The starting design is a 120-residue nanobody that lies along a helix of a Flavobacterium toxin, touching it with all three CDR loops and part of its framework.

The target sequence: MKYRITEAAYNDLSDIYLYTFQNWSENQASKYFESIIEEIQLFSENPEKAKPMPKVGADFFYFRALSHYVFFKKNRETIEVVRILHKMMDFSQHLE

The starting nanobody: EVQLVESGGGLVQPGGSLTLSCAASGFTISTYSMAWYRQAPGKKRELVAGVNVYGRTNYMDSVKGRFTISRDNAKNSVYLQMNSLRAEDTAVYYCAAYRIISPNTRYSYWGQGTLVTVSS

Here is the predicted structure of the unmutated complex.
């Protein structure tokens, strides 16, 4: 299955890069970013492993990538990554 | 052509205040995550504060409650208000801008830095 990353999810990735710098090096921030992209690609090939989010919508799902959750909408031919949020966040406030 | 120019650094006594400014030219900051970093002599560069495109902020623990980052997209500028300054805040402060638009396309810009010295 192909994947697509929305502008909102790219903004989340920009924030993750900044947050990773807070306690880590630029090299570690780049590695963390690349690991998240790799997990998105792997899950696009095995989307059945994702967990449903019925409170958000019937076609919305999520999976964990490192310390973050990746939220996506499943279409027939693609997964559309809509947000990437830290596991300790209140997702209801950020998924609207 | 693209520049981030910091200003407002200087010598200040412990407990004092400074306001750092970062003026951007050659691009508009409205679609960039903006941040202040600092580097003391012999130490690694560390993130001090960040503000994203939605205006949400993040701070390192040691500056929470003392420092405030803000962005003014209309003036194409970012600010760091530093209060209750301590000797450990002595560093060169850098403004940075960051934006990801694809897995292979990322933009980062850095200023030249402004020195903040906290000494009695």
């Amino acid at each position: 299955m192909k994947y697509r990353i929305t502008e909102a999810a790219y903004n989340d990735l920009s924030d993750i890069y900044l947050y990773t710098f807070q306690n880590w090096s630029e090299n570690q921030a780049s590695k963390y970013f690349e690991s998240i992209i790799e997990e998105i690609q792997l899950f696009s090939e095995n989307p059945e492993k994702a967990k449903p989010m019925p409170k958000v919508g019937a076609d919305f799902f999520y999976f964990r990538a490192l310390s973050h959750y990746v939220f996506f909408k499943k279409n027939r031919e693609t997964i559309e990554v809509v947000r990437i949020l830290h596991k300790m966040m209140d997702f209801s406030q950020h998924l609207e | 052509e693209v520049q981030l120019v910091e200003s407002g650094g200087g010598l200040v006594q412990p407990g004092g205040s400074l306001t750092l400014s970062c003026a951007a030219s050659g691009f508009t900051i409205s679609t960039y995550s903006m941040a202040w970093y600092r580097q003391a002599p012999g130490k690694k560069r560390e993130l001090v504060a960040g503000v994203n495109v939605y205006g949400r902020t993040n701070y390192m623990d040691s500056v929470k409650g003392r420092f405030t980052i803000s962005r003014d997209n209309a003036k194409n500028s970012v600010y760091l208000q530093m209060n209750s300054l301590r000797a450990e805040d002595t560093a060169v402060y850098y403004c940075a801008a960051y934006r990801i638009i694809s897995p292979n396309t990322r933009y980062s810009y850095w200023g030249q830095g402004t020195l903040v010295t906290v000494s009695s």

Residues are numbered sequentially along each chain, without an antibody numbering scheme. The binder's Ser33 and Asn52 hydrogen-bond to target Asp15, its Tyr54 to target Asn11, and its Arg56 to target His94. In CDR3, Tyr98 rests against target Tyr17, while Ile100 nestles among the target's Tyr10, Leu13, Ser14 and Phe33. Framework residues Tyr37 and Leu47 cover the end of the helix and the loop beyond. All structures and binding effects here are computed rather than measured, so they may be mistaken.

Each variant is compared with the reference, meaning the best design so far. In predicted binding, Y54L/N58F/Y98H/S102I is a step backward from the starting reference. Leucine cannot make the side-chain hydrogen bond that Tyr54 offers target Asn11, and histidine changes the ring facing target Tyr17. Binder Asn58 and Ser102 only graze the target to begin with. The variant has no reliable pose, so the cause stays open.

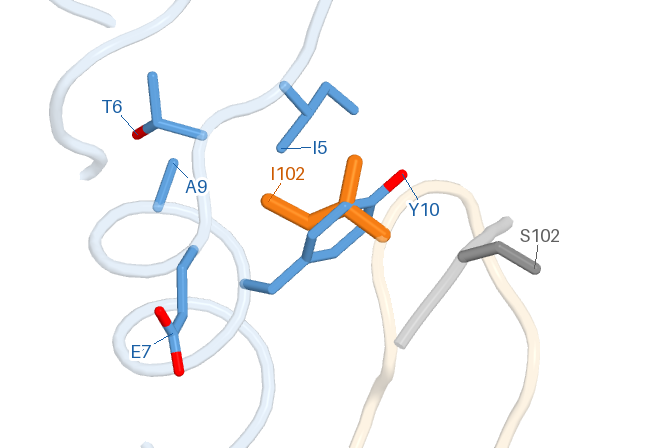
S102I is overlaid on the reference pose near target Ile5, Ala9 and Tyr10, with the old side chain gray, the new one orange and target residues blue. Only one of the repeated predictions is pictured each time, with dashes for its possible hydrogen bonds; the text counts only contacts that most of the models share.

The N58L/Y59W/Y98V/R99Y variant is predicted to bind less tightly than the reference. Of the binder residues replaced, only Tyr98 makes a substantial contact, with target Tyr17; the others brush the target's Ser14, Tyr19 or Gln22. No dependable complex emerges, and the loss cannot be assigned to any one mutation.

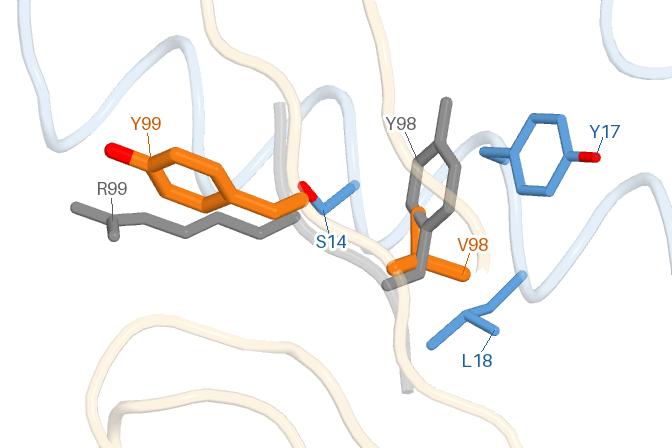
Y98V and R99Y are shown beside target Ser14, Tyr17 and Leu18.

Against the target, R56T/Y98M/R99H/P103Y performs worse than the reference in the predictions. It replaces the arginine that bonds to target His94, along with the side chains resting on target Tyr17 and Tyr10. Any of these changes could matter, but the variant's placement is too uncertain to say what the new residues do.

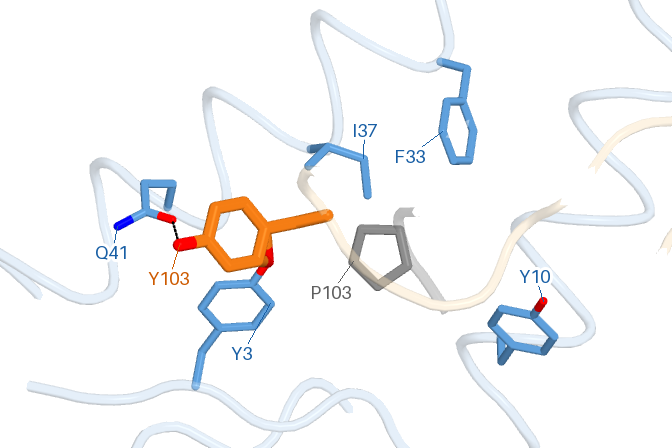
P103Y appears with target Tyr3, Tyr10, Phe33 and Ile37.

Set M34L/N58H/Y98W/R106F against the reference, and the variant is the weaker predicted binder. It puts bulky rings at positions facing target Tyr17 and Phe33, and alters binder Met34 and Asn58, which hardly reach the target. Crowding is one possibility, though there is no trustworthy pose to confirm it.

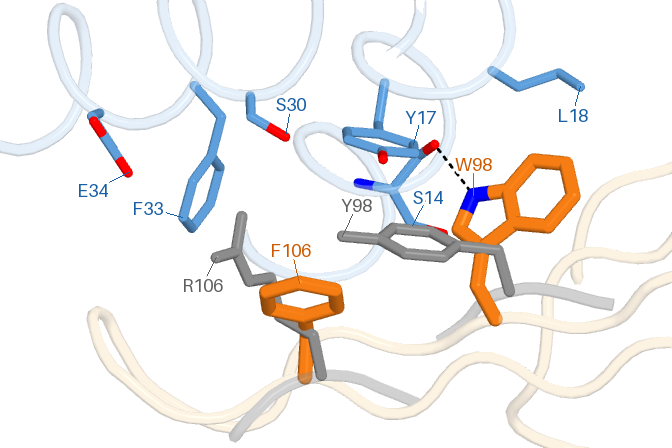
Y98W and R106F are drawn near target Tyr17, Leu18, Ser30 and Phe33.

Y54H weakens predicted binding. The binder's Tyr54 both leans on target Asn11 and hydrogen-bonds to it. Histidine can also form hydrogen bonds, but it is shorter and may not reach the same partner. That remains an inference, since the variant does not settle into a clear pose.

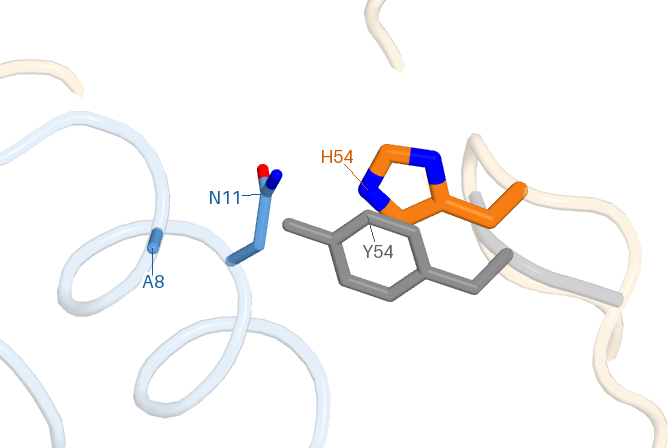
Y54H is shown with target Ala8 and Asn11.

In terms of predicted binding, Y98V is a large improvement over the reference. Where tyrosine contacts only target Tyr17, valine fits against Ser14, Tyr17 and Leu18, neighbors on one face of the target helix. Binder Tyr37 also gains contact with target Gln22, and binder Arg106 with target Tyr17. A compact, branched hydrophobic side chain probably lets the helix sit closer.

Y98V is carried forward. The same mutation is part of an earlier losing combination, which shows how companions can hide a useful change.

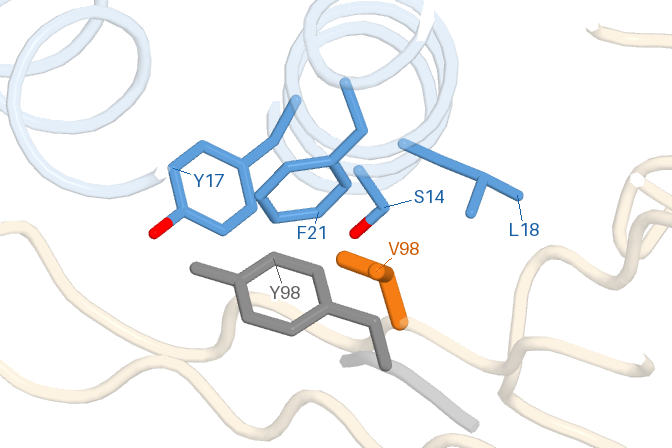
Y98V appears alongside target Ser14, Tyr17, Leu18 and Phe21.

The S108L variant is expected to bind less tightly than the new reference. Ser108, in CDR3, has no lasting contact with the target, whereas leucine reaches target Phe21 and Glu26. Meanwhile, binder Tyr37 loses target Gln22, and binder Arg106 loses a hydrogen bond to target Ser30. The added packing apparently does not repay what it disturbs.

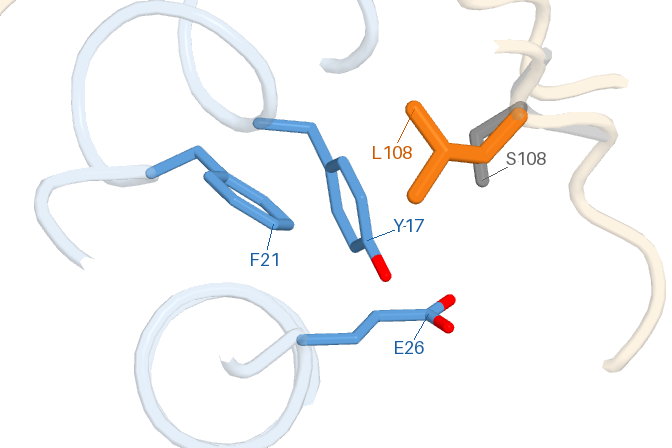
S108L is drawn with target Tyr17, Phe21 and Glu26.

P103Y performs about on par with the reference in the predictions. This CDR3 proline touches target Tyr10 and Ile37, while tyrosine lies against target Phe33, Glu34 and Ile37. Binder Arg106 also stops packing against target Tyr17. It looks like an even trade, and the reference keeps its proline.

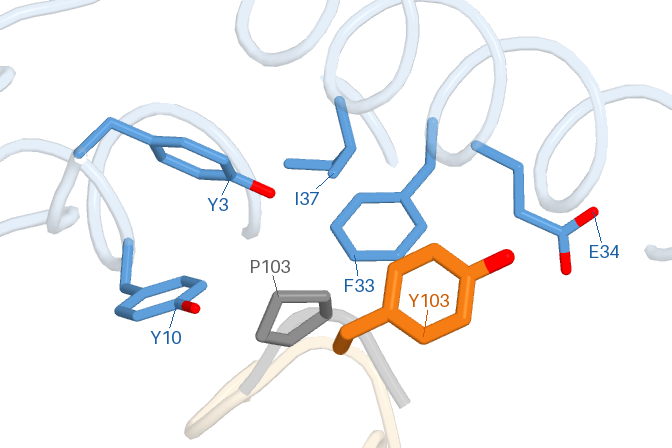
P103Y is shown among target Tyr10, Phe33, Glu34 and Ile37.

Between S33T and the reference, the variant is the tighter predicted binder. Threonine keeps this CDR1 position's hydrogen bond to target Asp15 and its packing against Ser14 and Asp15, then extends to target Leu18 and Tyr19. Its extra methyl group plausibly adds nonpolar contact without sacrificing the hydroxyl.

Nearby, the backbone of binder Met34 gains a hydrogen bond to target Tyr19. Binder Tyr37 shifts from target Phe21 and Gln22 to Leu18 and Trp24, and binder Leu47 stops packing against Gln22. S33T joins Y98V in the reference.

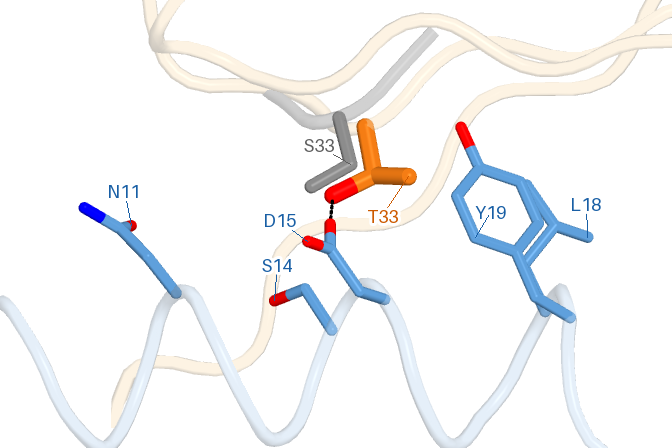
S33T appears beside target Ser14, Asp15, Leu18 and Tyr19.

S102L greatly weakens predicted binding. Ser102 in CDR3 only skims target Tyr10 and Phe33, and with leucine there the binder cannot be placed reliably. The old contacts do not explain so large a loss, though the loop may need a small or polar residue here.

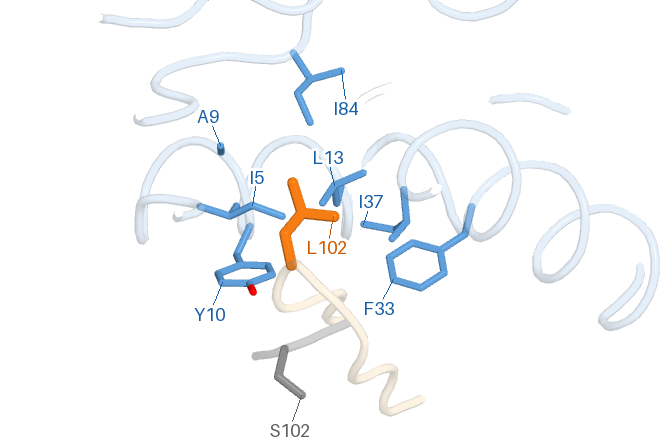
S102L is overlaid on the reference pose near target Tyr10, Leu13, Phe33 and Ile37.

For predicted binding, R99S is a large step backward from the reference. Binder Arg99 makes only glancing contact with target Ser14, yet the serine variant has no convincing pose. Direct contacts offer little explanation; perhaps the arginine helps shape CDR3 between Val98 and Ile100.

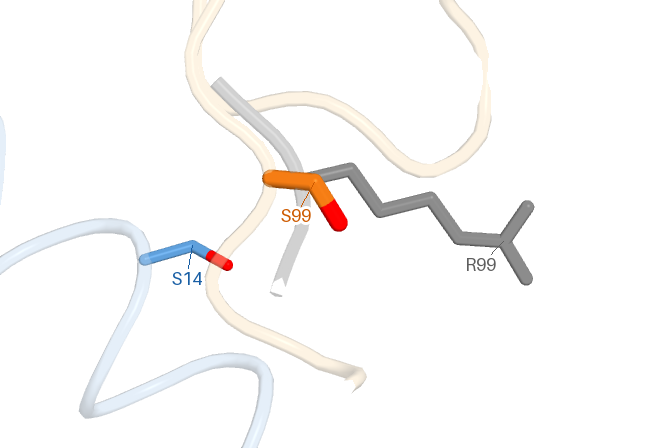
R99S is overlaid on the reference pose next to target Ser14.

The T33K variant is predicted to bind far less tightly than the reference. A lysine near the acidic target Asp15 might seem attractive, but binder Thr33 already hydrogen-bonds to it while fitting closely against the helix. The long, charged replacement probably lacks room, although no reliable pose is available to show this.

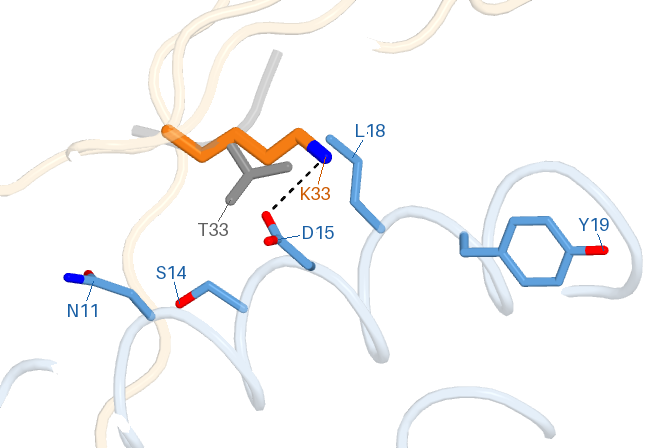
T33K is drawn among target Ser14, Asp15, Leu18 and Tyr19.

V98W fares far worse than the reference in the predictions. It puts the largest side chain where valine fits against target Ser14, Tyr17 and Leu18, and the complex becomes uncertain. Together with valine's advantage over tyrosine, this suggests a site poorly suited to big rings.

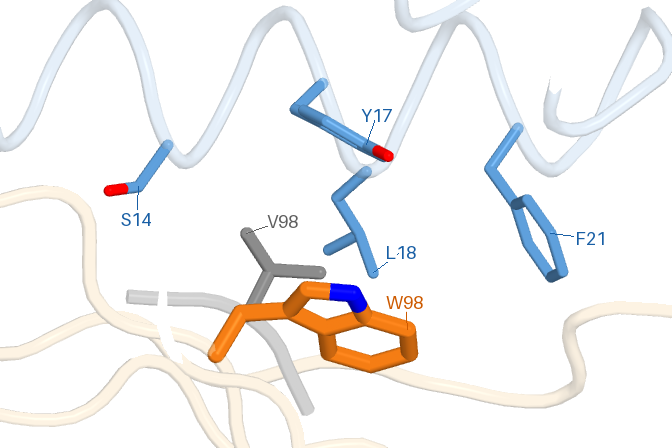
V98W is shown with target Ser14, Tyr17, Leu18 and Phe21.

Compare N52G with the reference, and the variant's computed binding is much weaker. Asn52 in CDR2 presses against target Asp15 and hydrogen-bonds to it, while glycine, having no side chain, scarcely reaches it. Binder Thr33 and Met34 also lose their contacts with target Tyr19, and binder Tyr37 loses target Trp24. New contacts from binder Leu47 to target Gln22 and binder Tyr54 to target Ala8 do not appear to compensate, pointing to Asn52 as a polar anchor.

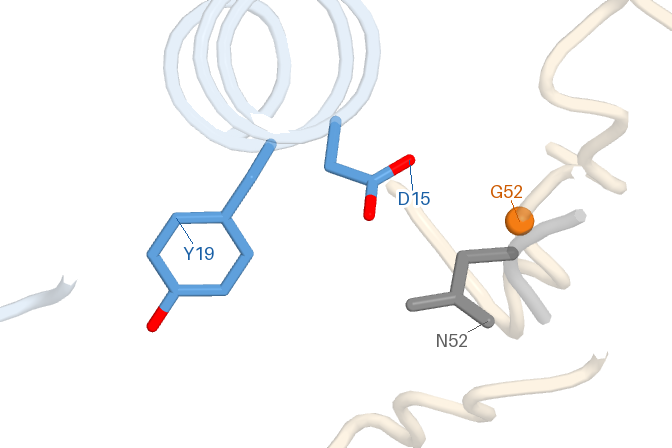
N52G appears next to target Asp15 and Tyr19.

I100M sharply weakens modeled binding. Methionine keeps the backbone hydrogen bond to target Ser14 and most of isoleucine's packing, but loses target Tyr10. Farther away, the binder gives up hydrogen bonds from Met34 to target Tyr19 and from Leu47 to target Gln22, plus Tyr37's contact with target Trp24. Both side chains are hydrophobic, so isoleucine's stiffer, branched shape may be what helps seat the whole interface.

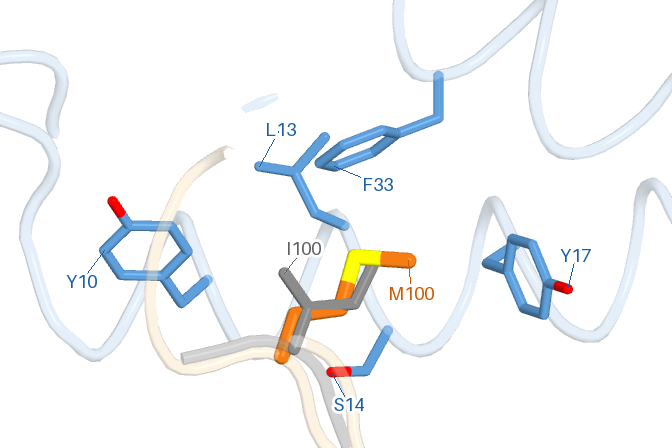
I100M is drawn among target Tyr10, Leu13, Ser14, Tyr17 and Phe33.

In predicted binding, T33S/R56G/N58I/R106I is an improvement over the reference. Back at binder position 33, serine gives up packing against target Asp15 and Leu18 but hydrogen-bonds to both the side chain and backbone of Asp15. Gly56 removes an arginine that by now only brushes target His94, and Ile58 offers target Tyr19 a nonpolar neighbor in place of asparagine. Binder Ile106 loses arginine's hydrogen bonds to target Tyr17 and Ser30, but still lies against Tyr17 and adds target Phe33.

Elsewhere, binder Arg45 meets target Trp24, binder Pro103 meets target Tyr3, and the binder's Leu47 backbone gains a hydrogen bond to target Gln22. Pairing isoleucines with aromatic rings plausibly helps, but no mutation can be credited separately. All four are carried forward.

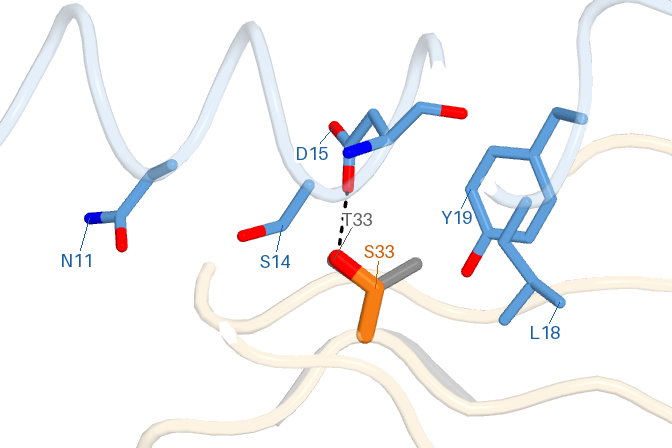
T33S is shown beside target Ser14, Asp15, Leu18 and Tyr19.

The M34W/N52Y/I58L/S108L variant is expected to bind far less tightly than this reference. Binder Tyr52 still touches target Asp15 but lacks asparagine's hydrogen bond, position 34 loses its backbone bond to target Tyr19, and Leu58 only grazes that ring. The framework also loses contacts with target Leu18, Asn23 and Trp24. Binder Leu108 reaches target Glu26 and the binder's Val53 backbone bonds to Asp15, but these gains seem too small to offset losses that no single mutation can be blamed for.

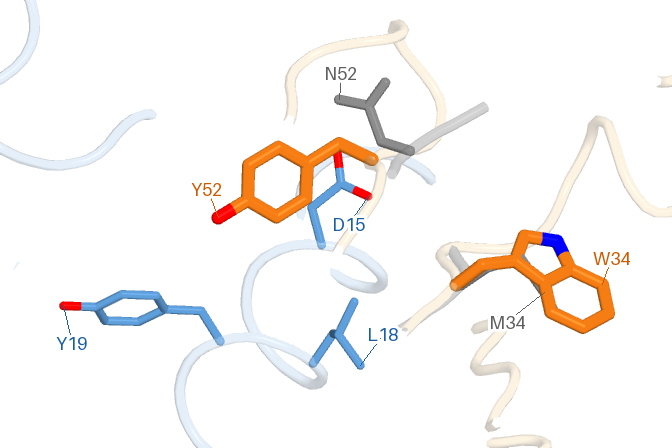
N52Y and M34W appear with target Asp15, Leu18 and Tyr19.

Against the target, A96Y is predicted to perform far worse than the reference. Ala96, at the base of CDR3, hardly touches target Leu18. Tyrosine packs against target Leu18 and Phe21, and binder Tyr37 and Trp110 also pick up Phe21. However, binder Ser33 loses its bond to the target's Asp15 backbone, Met34 its bond to target Tyr19, and Tyr37 its contact with target Trp24. The ring may act as a wedge, making local contacts while displacing better ones.

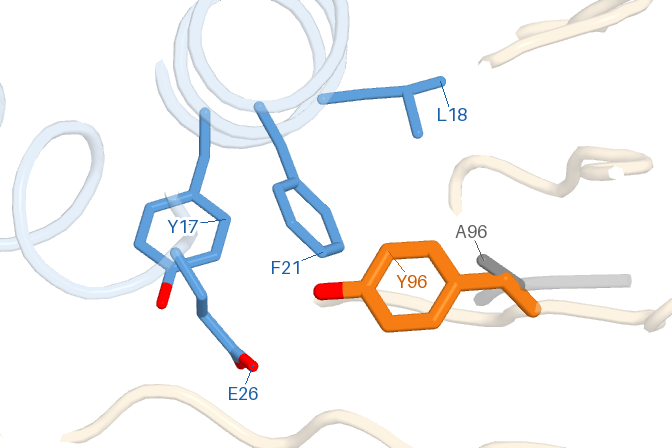
A96Y is drawn near target Tyr17, Leu18, Phe21 and Glu26.

The best design overall carries R56G/N58I/Y98V/R106I, with position 33 back at its original serine. It is predicted to bind far better than the start, and its interface is modeled with confidence.

Its sequence: EVQLVESGGGLVQPGGSLTLSCAASGFTISTYSMAWYRQAPGKKRELVAGVNVYGGTIYMDSVKGRFTISRDNAKNSVYLQMNSLRAEDTAVYYCAAVRIISPNTIYSYWGQGTLVTVSS

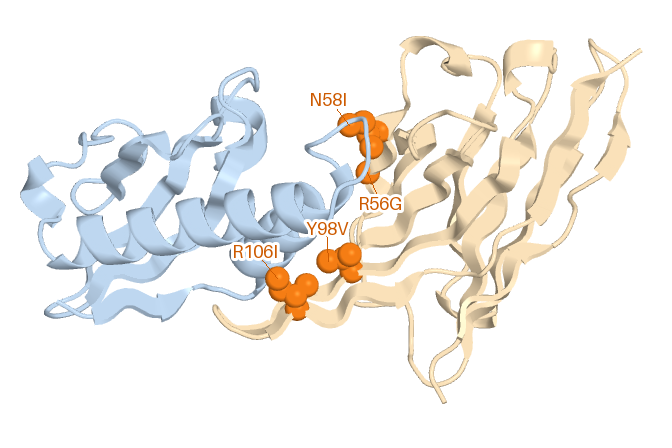
The final complex shows the target in pale blue and the binder in pale orange, with side chains that differ from the start as orange spheres.

The predictions favor a binder that fits closely along the target helix from Tyr10 to Tyr19. In CDR3, that means branched hydrophobic side chains: Val98 against target Ser14, Tyr17 and Leu18, and Ile100 reaching target Tyr10, Leu13 and Phe33. The polar part of the helix is best served by serine or threonine at binder position 33 and asparagine at 52, both bonding to target Asp15, with Tyr54 at target Asn11. Isoleucines at binder positions 58 and 106 appear to suit the target's aromatic rings, although their support comes only from a combined change. Framework residues Tyr37, Lys44, Arg45, Leu47 and Trp110 complete the interface around the target loop from Gln22 to Trp24.

The predictions argue against large rings at binder positions 96 and 98, lysine at 33, methionine at 100, and leucine at 102 or 108. They also favor keeping Arg99, despite its slight contact. Extra packing tends not to pay when it costs the binder its hydrogen bonds to target Asp15 and Tyr19.